# Designing an antibody against SoxR

The target is SoxR, a redox-sensitive transcriptional activator from Xanthomonas; the sequence used may represent just one domain.

Target sequence: MQRELSVGEVAKRSGVAVSALHFYERKGLISSLRTAGNQRRYARDVLRRIAVIRVAQRLGVPLQQVLDAFSVLPDQRTPTRAEWARMSARWRSE

The binder is an antibody Fv, made of heavy and light variable domains.

Starting design: VH: QVQLKQSGPGLVQPSQSLSITCTVSGFSRTDKYTHWVRQSPGKGLEWLGVISGGGTTGYNTPFTSRLSINKDNSKSQVFFKMNSLQSNDTAIYYCARPRYGSPHLLAYWGQGTLVTVSA VL: DILLTQSPVILSVSPGERVSFSCRASQSVDILLHWYQQRTNGSPRLLIKYMHILSSGIPSRFSGSGSGTDFTLSINSVESEDIADYYCQQGGGTPLTFGAGTKLELK

Computed backbone of the complex, before any changes:
Amino acid sequence: MQRELSVGEVAKRSGVAVSALHFYERKGLISSLRTAGNQRRYARDVLRRIAVIRVAQRLGVPLQQVLDAFSVLPDQRTPTRAEWARMSARWRSE
Amino acid sequence: QVQLKQSGPGLVQPSQSLSITCTVSGFSRTDKYTHWVRQSPGKGLEWLGVISGGGTTGYNTPFTSRLSINKDNSKSQVFFKMNSLQSNDTAIYYCARPRYGSPHLLAYWGQGTLVTVSA
Amino acid sequence: DILLTQSPVILSVSPGERVSFSCRASQSVDILLHWYQQRTNGSPRLLIKYMHILSSGIPSRFSGSGSGTDFTLSINSVESEDIADYYCQQGGGTPLTFGAGTKLELK
């Protein structure tokens, strides 16, 4: 079982500032578990989600559309590489 | 599909411990948060705590001294234990799981375990 | 803790009527406000996520709106199966907190 990541570890691995992570969280694009010390902890899956968000931002996709797209993904399992790729491709064609 | 089945005793004597097991089926991932929430006439729905797929826990402050959440991933089971129960702990206790990627959204709920703490 | 205040306590309606449920947060939770339905003897059921997005399988007569601290759940034409308690829940802070609920009943 992989350990959850701190906000600093996510920032370093994803290449986005901590402030951007907090903004994404307020917009429901990523989520964390807070510990007793009020420190945010993220599942490692968050790194792929951030990568997709960054693609969407580079293409000028409104973040509300990104949230809507995430909300239709399978909720019982991790999305497949193909599912993530189709989402990104749709945005590139727009 | 996804099912959360709860077991555990319904009648508890004062000062005793409560143990509830939540067995999860229909999920294909091991990195899943499991939350515990209780519902009582006096306080309504009250979040108690959470355990991540990796075993990290977070507890609501009033319960930190007497609540322990553990898990066994090989059996898809999550264990809730609360010590020193009193009459105001009488409630329906639920386990709940979020949707993937959204640990704050309680999409799947167990059937609930009514726990009555005798006077 | 972020306090969620729901109003009214009880809504009494006839089938086919439009109803709205109010939830107010003690501080901003941005869009991190979710709605649950609980029928008698049932477990809570997720209805609306992130203020306005319907959960899977929820009929389109349900909708949500709001901003920051003031949130509304609406049913545009109440059906008998909608008789239940409705709760808001915030995900903007820890601990997670719920409103006290609004009961929907038939006249």

Binder residues carry the prefix H: or L: and are numbered sequentially along each chain; target residues have no prefix. The site includes helical residues such as Lys27, Asp45 and Leu67, a strand through Leu33 and Arg34, and loops bearing Glu4 and Asp75. Initially the heavy chain meets the strand and these loops, while the light chain lies mainly against helices.

Every structure here is predicted, and every binding outcome is inferred from those predictions without measurement. Each mutant is built on the best design so far and compared with it.

## H:Arg99Pro, H:His104Lys and L:Thr94Asp

These three substitutions leave the binder's predicted hold on SoxR tighter. In CDR-L3, L:Asp94 adds a salt bridge to the existing contact with Arg34. In CDR-H3, H:Lys104 trades a hydrogen bond to the Ser32 backbone for packing against Leu33. H:Pro99 still touches Asp75 but gives up arginine's salt bridge and its bonds to the Ser71 and Leu73 backbones. Proline may compensate by stiffening the loop, though no substitution is tested alone. All three carry forward.

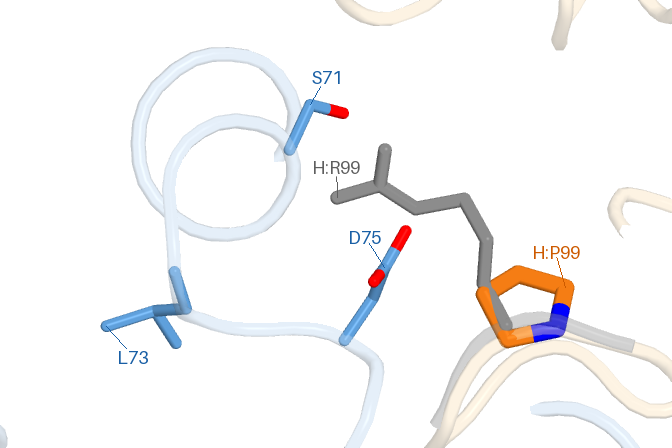
H:Arg99Pro beside Ser71, Leu73 and Asp75, with the old side chain gray, the new one orange and target residues blue. These views use one predicted model apiece and draw its polar contacts as dashes; the text goes by what most predictions agree on, which may be fewer bonds.

## H:Tyr100Ser and L:Ile53Tyr

This pair compromises predicted affinity. H:Ser100 keeps the backbone bond to Asp75 but lacks the ring that lay against Arg77 and Thr78. In CDR-L2, L:Tyr53 gains hydrogen bonds to Gln64 and Asp68, while L:Tyr50 loses Leu67. The new bonds apparently cannot repay the lost packing, and neither substitution is kept.

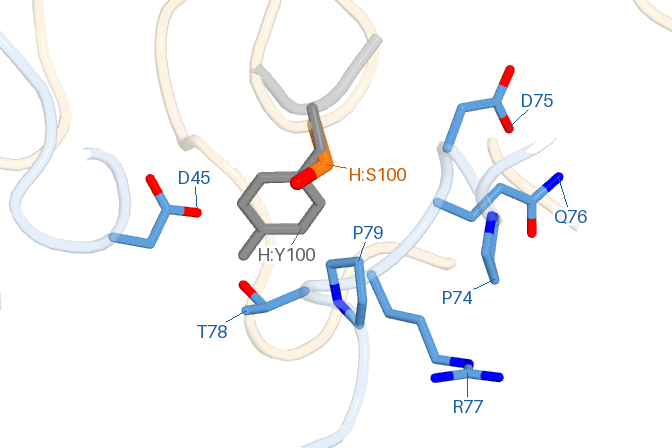
H:Tyr100Ser with Asp45 and the Pro74–Pro79 loop.

## H:Gly26Leu, L:Leu32Met and L:Ile53Thr

In computed binding, this mutant versus the best design so far gives a large advantage to the existing design. L:Met32 no longer rests against Arg26, and the smaller, polar L:Thr53 gives up Leu67 and Ser71. H:Leu26, like the glycine, only grazes Gln76. Thinner light-chain packing is a plausible cause.

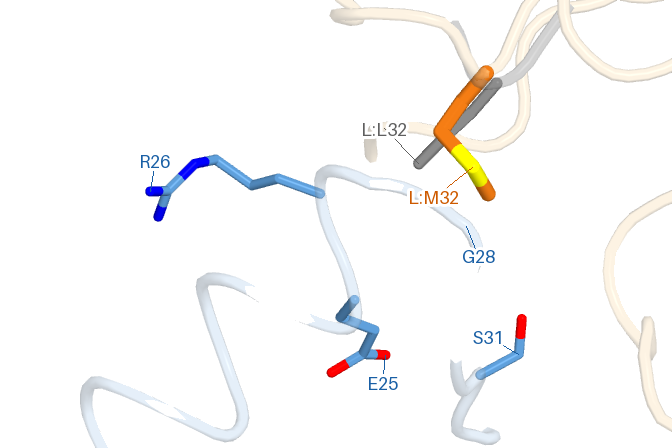
L:Leu32Met near Glu25, Arg26, Gly28 and Ser31.

## H:Tyr33Phe, L:Ile31Leu and L:Leu32Arg

Following these substitutions, the modelled complex is less stable. H:Phe33 keeps Leu33 and adds Glu4, and L:Leu31 keeps Lys27 and adds Leu67. However, L:Arg32 sets a positive charge against Arg26, and L:Asp30 loses its salt bridge to Lys27. Electrostatics may outweigh the extra packing.

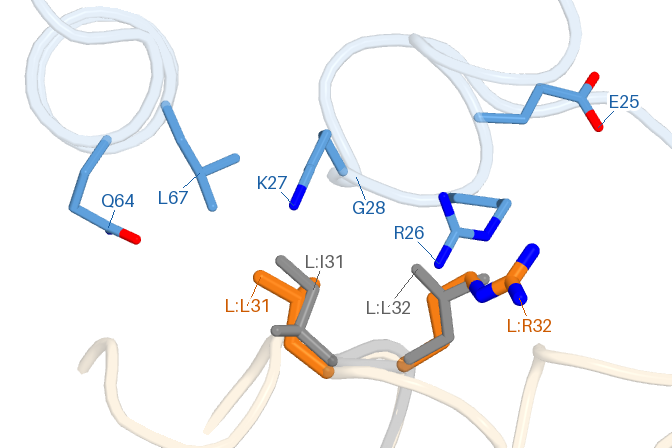
L:Ile31Leu and L:Leu32Arg with Arg26, Lys27 and Leu67.

## H:Tyr33Ile, H:Gly54Leu and L:Tyr50Arg

Per the model, this combination probably lowers affinity sharply. H:Leu54 in CDR-H2 touches Arg3 and Glu4 but loses glycine's backbone bond to Glu4. L:Arg50 bonds to Ser71 and leaves Gly28. Although H:Ile33 still meets Leu33, H:Lys104 loses that contact and L:Ile53 loses Leu67, suggesting that both hydrophobic patches are disturbed.

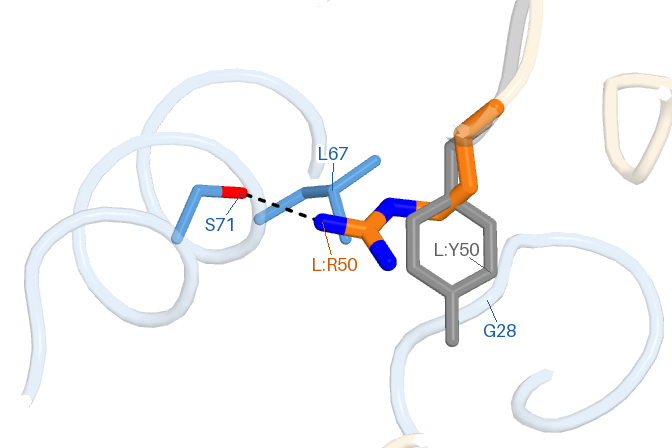
L:Tyr50Arg with Gly28, Leu67 and Ser71.

## H:His35Trp and H:Tyr100Ser

This mutant is expected to lose affinity. H:Trp35 meets Leu33 as histidine did. H:Ser100 adds hydrogen bonds to Asp75 and retains Arg77 but loses Thr78, while H:Val2 and H:Phe27 leave Gln76. Both serine mutants fare worse, which suggests that position 100 needs a longer side chain.

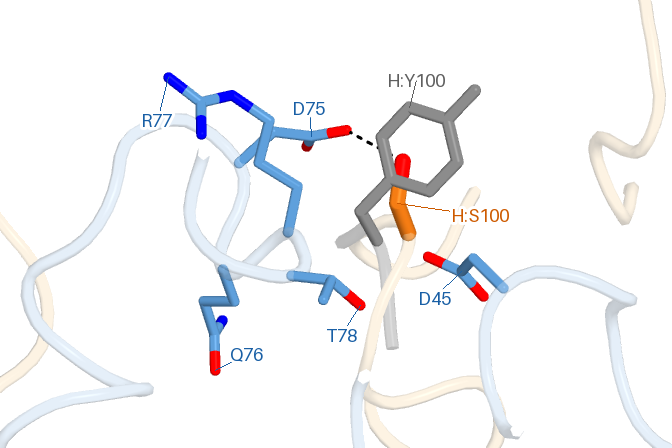
H:Tyr100Ser with Asp45, Asp75, Arg77 and Thr78.

## L:Ile31Ala and L:Ile53Leu

These substitutions leave the predicted grip looser. L:Ala31 in CDR-L1 no longer reaches Lys27, and its neighbours lose the Lys27 salt bridge and Arg26 packing. L:Leu53 only skims Leu67 and Ser71. Leucine and isoleucine are equal in size but branch differently, so shape may matter here.

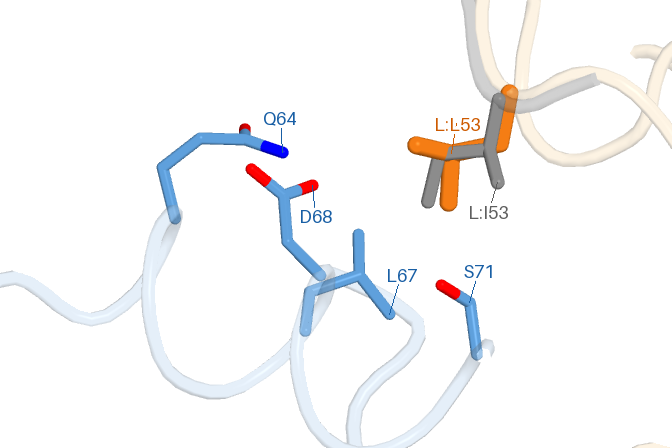
L:Ile53Leu with Gln64, Leu67, Asp68 and Ser71.

## H:Tyr33Trp, H:Tyr108Trp and L:Leu32Met

This triple substitution weakens computed binding. H:Trp33 extends beyond Leu33 to Glu4 and Arg41. H:Trp108 lies against Asp75 and Gln76 but lacks tyrosine's hydrogen bond to Asp75, and L:Met32 again loses Arg26. Those losses may count for more than the larger rings and a new L:Lys49 salt bridge to Asp75.

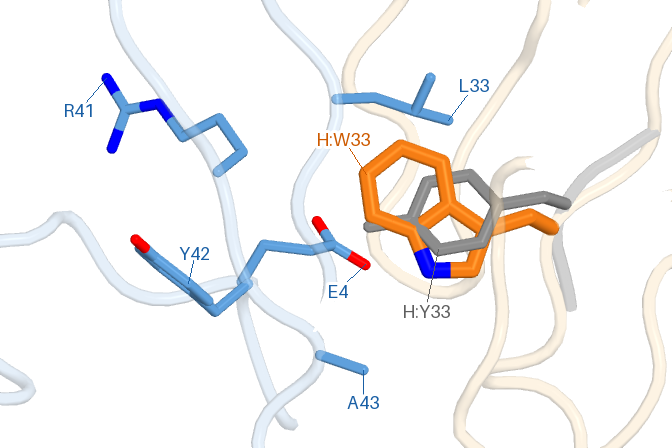
H:Tyr33Trp with Glu4, Leu33 and Arg41.

## H:Arg29Tyr, H:Tyr33Leu and L:Leu32Arg

Set against the best design so far, this mutant comes second in predicted binding. H:Tyr29 in CDR-H1 gains packing against Gln76 and Arg77, and H:Leu33 preserves the contact with the target's Leu33. But L:Arg32 again meets Arg26, and H:Asp31 now approaches Glu4. These two like-charge pairings could explain the decline.

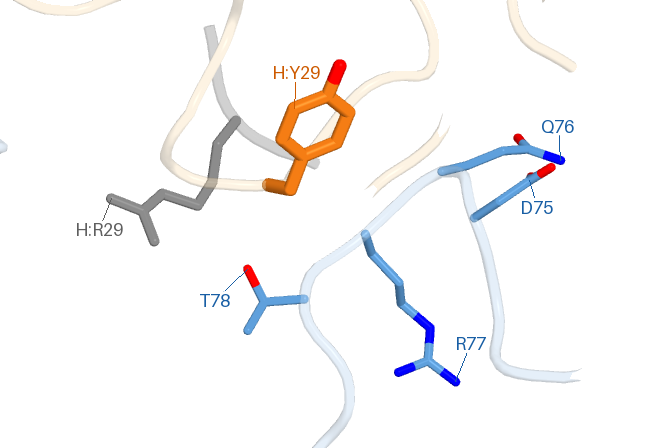
H:Arg29Tyr beside Asp75–Thr78, with the old binder superimposed on the new pose.

## H:Tyr33Met, H:Pro103Leu and L:Lys49Val

After these substitutions, the complex is predicted to be much less stable. H:Met33 retains Leu33, but H:Leu103 loses proline's fit against Ser31 and Leu33. The framework residue L:Val49 makes no lasting contact, where lysine brushed Ser71. The binder shifts on the target, and H:Val50 also leaves Leu33. Reduced cover of that leucine may contribute.

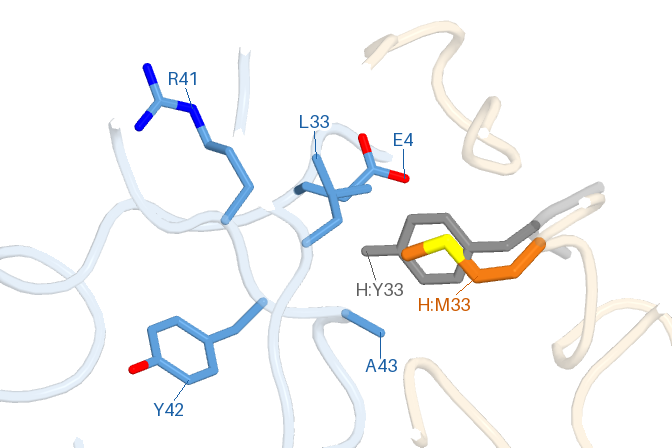
H:Tyr33Met with Glu4, Leu33 and Arg41–Ala43.

## H:Thr57Ile and H:Gly58Tyr

According to the model, this CDR-H2 pair probably boosts affinity. H:Tyr58 lays a ring against Leu33 and Arg34, where glycine offered almost nothing. H:Ile57 loses threonine's backbone bond to Ala36 and has no steady contact. Filling the space beside the strand is a likely benefit, even though the light chain loses its Lys27 salt bridge. Both substitutions carry forward.

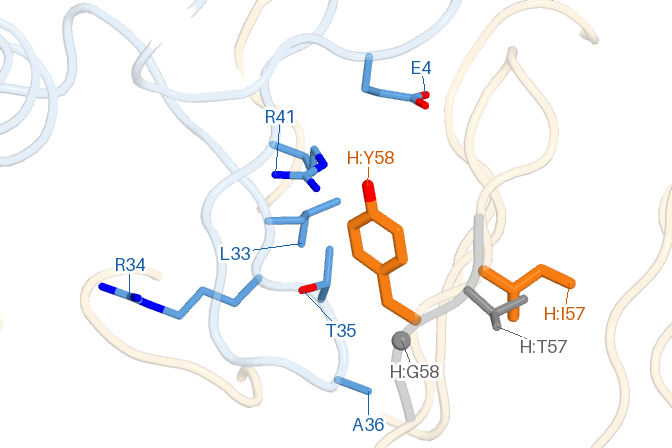
H:Gly58Tyr and H:Thr57Ile beside the Leu33–Ala36 segment.

## H:Tyr108Ser, L:Ile31Trp and L:Tyr50Met

This mutant is predicted to lose a great deal of affinity. H:Ser108 gives up tyrosine's hydrogen bond to Asp75 and its packing, and L:Met50 loses Gly28. L:Trp31 reaches past Lys27 to Gln64 and Leu67, and light-chain salt bridges form with Lys27 and Asp75. These gains seem unable to replace the two tyrosines.

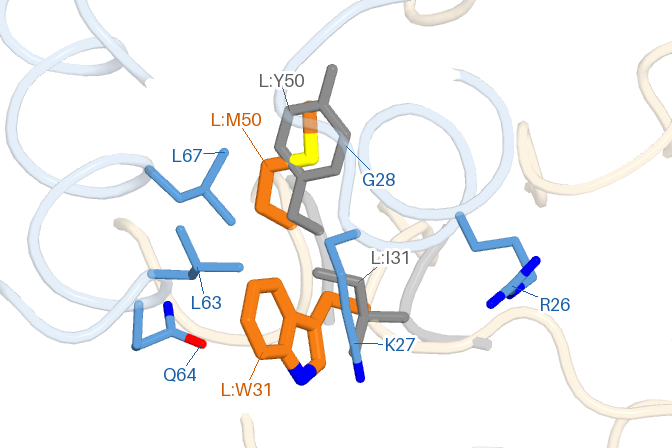
L:Ile31Trp and L:Tyr50Met with Lys27, Gly28, Gln64 and Leu67.

## H:Tyr58Arg, H:Tyr100Arg and L:Asp30Tyr

These substitutions tighten the modelled hold. H:Arg58 leaves Leu33 but keeps Arg34 and adds hydrogen bonds to Asn38 and the Thr35 backbone. H:Arg100 replaces a hydrogen bond to Asp45 with a salt bridge and still lies along Asp75, Thr78 and Pro79, though close to the positive Arg49. L:Tyr30 touches Arg26 as aspartate did, while L:Asp94 loses its salt bridge. The arginines' new polar contacts plausibly help, and all three substitutions carry forward.

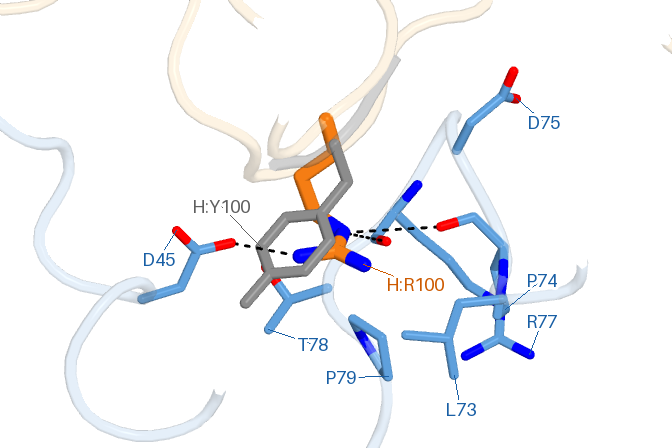
H:Tyr100Arg with Asp45, Asp75, Thr78 and Pro79.

## H:Arg29Val, H:Arg100Tyr and L:Tyr30Glu

This combination leaves predicted affinity about the same. H:Tyr100 returns to hydrogen bonding with Asp45 and keeps the loop contacts. H:Val29 gains Gln76 and Arg77, and L:Glu30 stays against Arg26. The Asp45 salt bridge therefore looks replaceable, at least in this company. The best design so far is unchanged.

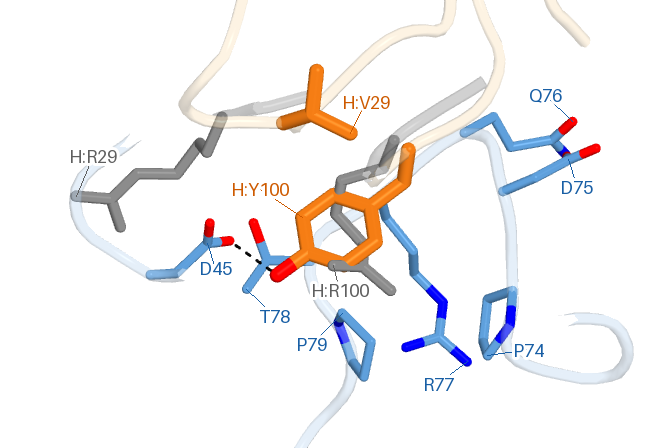
H:Arg100Tyr and H:Arg29Val with Asp45 and the Pro74–Pro79 loop.

## H:Ser28Asn, H:Gly101Tyr and L:Tyr50Met

Comparing this mutant with the best design so far, the predicted advantage goes to the latter. H:Tyr101 gains packing against Arg49 and Asp75. However, H:Asn28 loses serine's backbone bond to Gln76, L:Met50 leaves Leu67, and H:Arg58 loses its bond to Asn38. These scattered losses may outweigh the added ring.

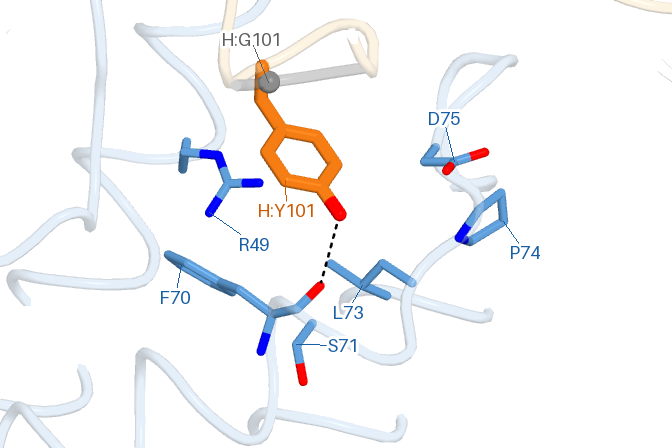
H:Gly101Tyr with Arg49, Phe70, Ser71 and Asp75.

## H:Ser28Thr and H:Lys104Tyr

With this pair, the computed complex is far less stable. H:Thr28 also loses the backbone bond to Gln76. H:Tyr104 keeps Leu33 and bonds to the Arg34 backbone, while H:Thr56 replaces H:Pro103 against Leu33. The lost bond may matter, but the contacts do not explain so large a drop.

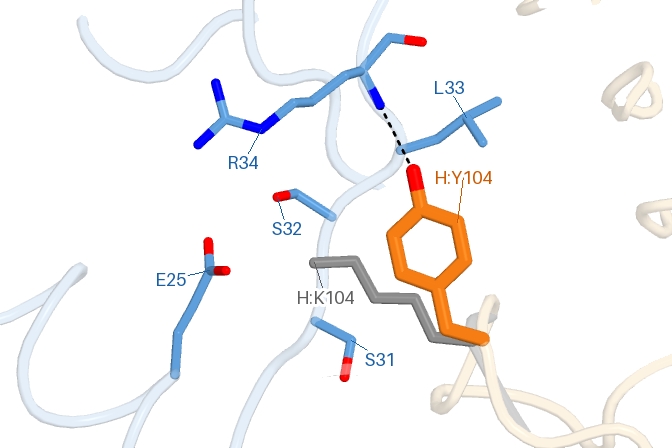
H:Lys104Tyr with Glu25 and the Ser31–Arg34 segment.

## H:Pro103Ser and L:Tyr30Asp

In the model, these substitutions probably make little difference to affinity. H:Ser103 exchanges proline's packing against Ser31, Ser32 and Leu33 for hydrogen bonds to both serines. L:Asp30 restores the Lys27 salt bridge. Gains and losses appear to balance, and neither substitution is adopted.

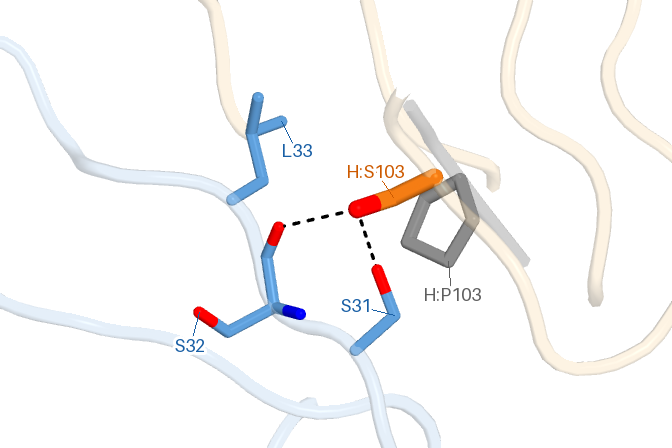
H:Pro103Ser with Ser31, Ser32 and Leu33.

## H:Asp31Tyr, H:Gly53Arg and H:Arg100Asp

This mutant is expected to bind far more weakly. H:Tyr31 removes a negative charge near Asp45 but makes no steady contact, and H:Arg53 only brushes Gln2. H:Asp100 turns the salt bridge with Asp45 into a like-charge pairing and loses Thr78 and Pro79. Repulsion and shorter reach are likely costs, even though H:Lys32 now pairs with Asp45.

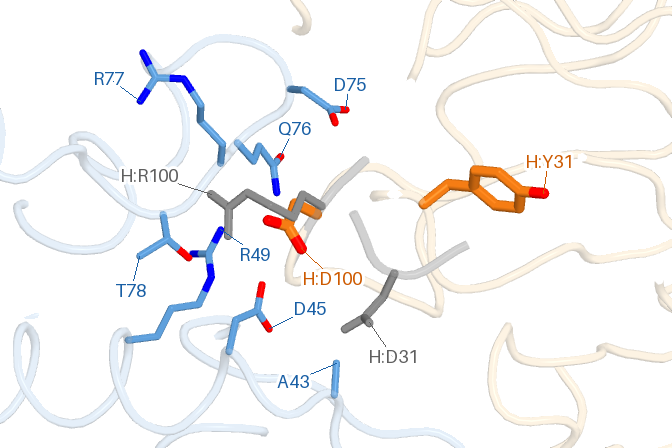
H:Arg100Asp and H:Asp31Tyr with Asp45, Arg49 and Asp75–Thr78.

## The resulting design

The best design overall carries H:Thr57Ile, H:Gly58Arg, H:Arg99Pro, H:Tyr100Arg, H:His104Lys, L:Asp30Tyr and L:Thr94Asp. It is predicted to bind far better than the starting design, and its interface is modelled with confidence.

Final sequence: VH: QVQLKQSGPGLVQPSQSLSITCTVSGFSRTDKYTHWVRQSPGKGLEWLGVISGGGTIRYNTPFTSRLSINKDNSKSQVFFKMNSLQSNDTAIYYCARPPRGSPKLLAYWGQGTLVTVSA VL: DILLTQSPVILSVSPGERVSFSCRASQSVYILLHWYQQRTNGSPRLLIKYMHILSSGIPSRFSGSGSGTDFTLSINSVESEDIADYYCQQGGGDPLTFGAGTKLELK

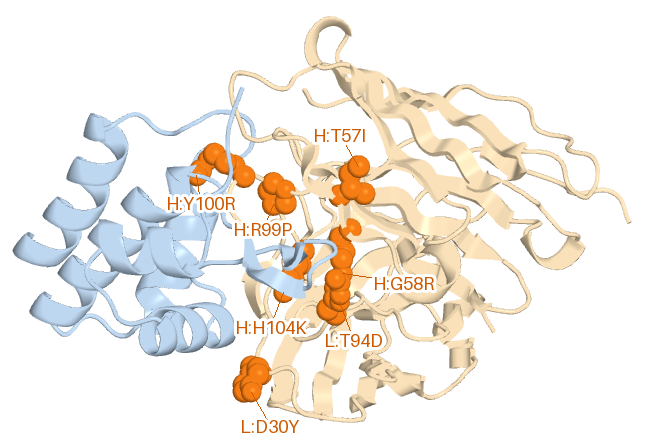
The whole final complex, with the target pale blue, the binder pale orange and side chains that differ from the start as orange spheres.

## What this target wants from a binder

Substitutions were always made in groups, so preferences at single positions are inferences. Along the Asp75–Pro79 loop, the predictions favor a long side chain at H:100, arginine or tyrosine, that can also bond to Asp45. They also favor keeping H:Tyr108 for its hydrogen bond to Asp75 and H:Ser28 for its backbone bond to Gln76.

At the strand, they favor covering Leu33 with H:Tyr33, H:Val50, H:Pro103 and H:Lys104, although serine is tolerated at H:103. Position H:58 benefits from a large residue, such as arginine or tyrosine, against Arg34. Nearby, H:Ser52, H:Gly54 and H:Thr56 supply hydrogen bonds to Glu4.

Against the helices, the original L:Ile31, L:Leu32, L:Tyr50 and L:Ile53 are preferred, while L:30 accepts tyrosine, aspartate or glutamate.

The predictions disfavor serine or aspartate at H:100, arginine at L:32 beside Arg26, and replacing H:Tyr33, which fares worse in every combination tried. Extra bulk or a new salt bridge does not reliably raise predicted affinity, especially when existing packing or backbone bonds are lost.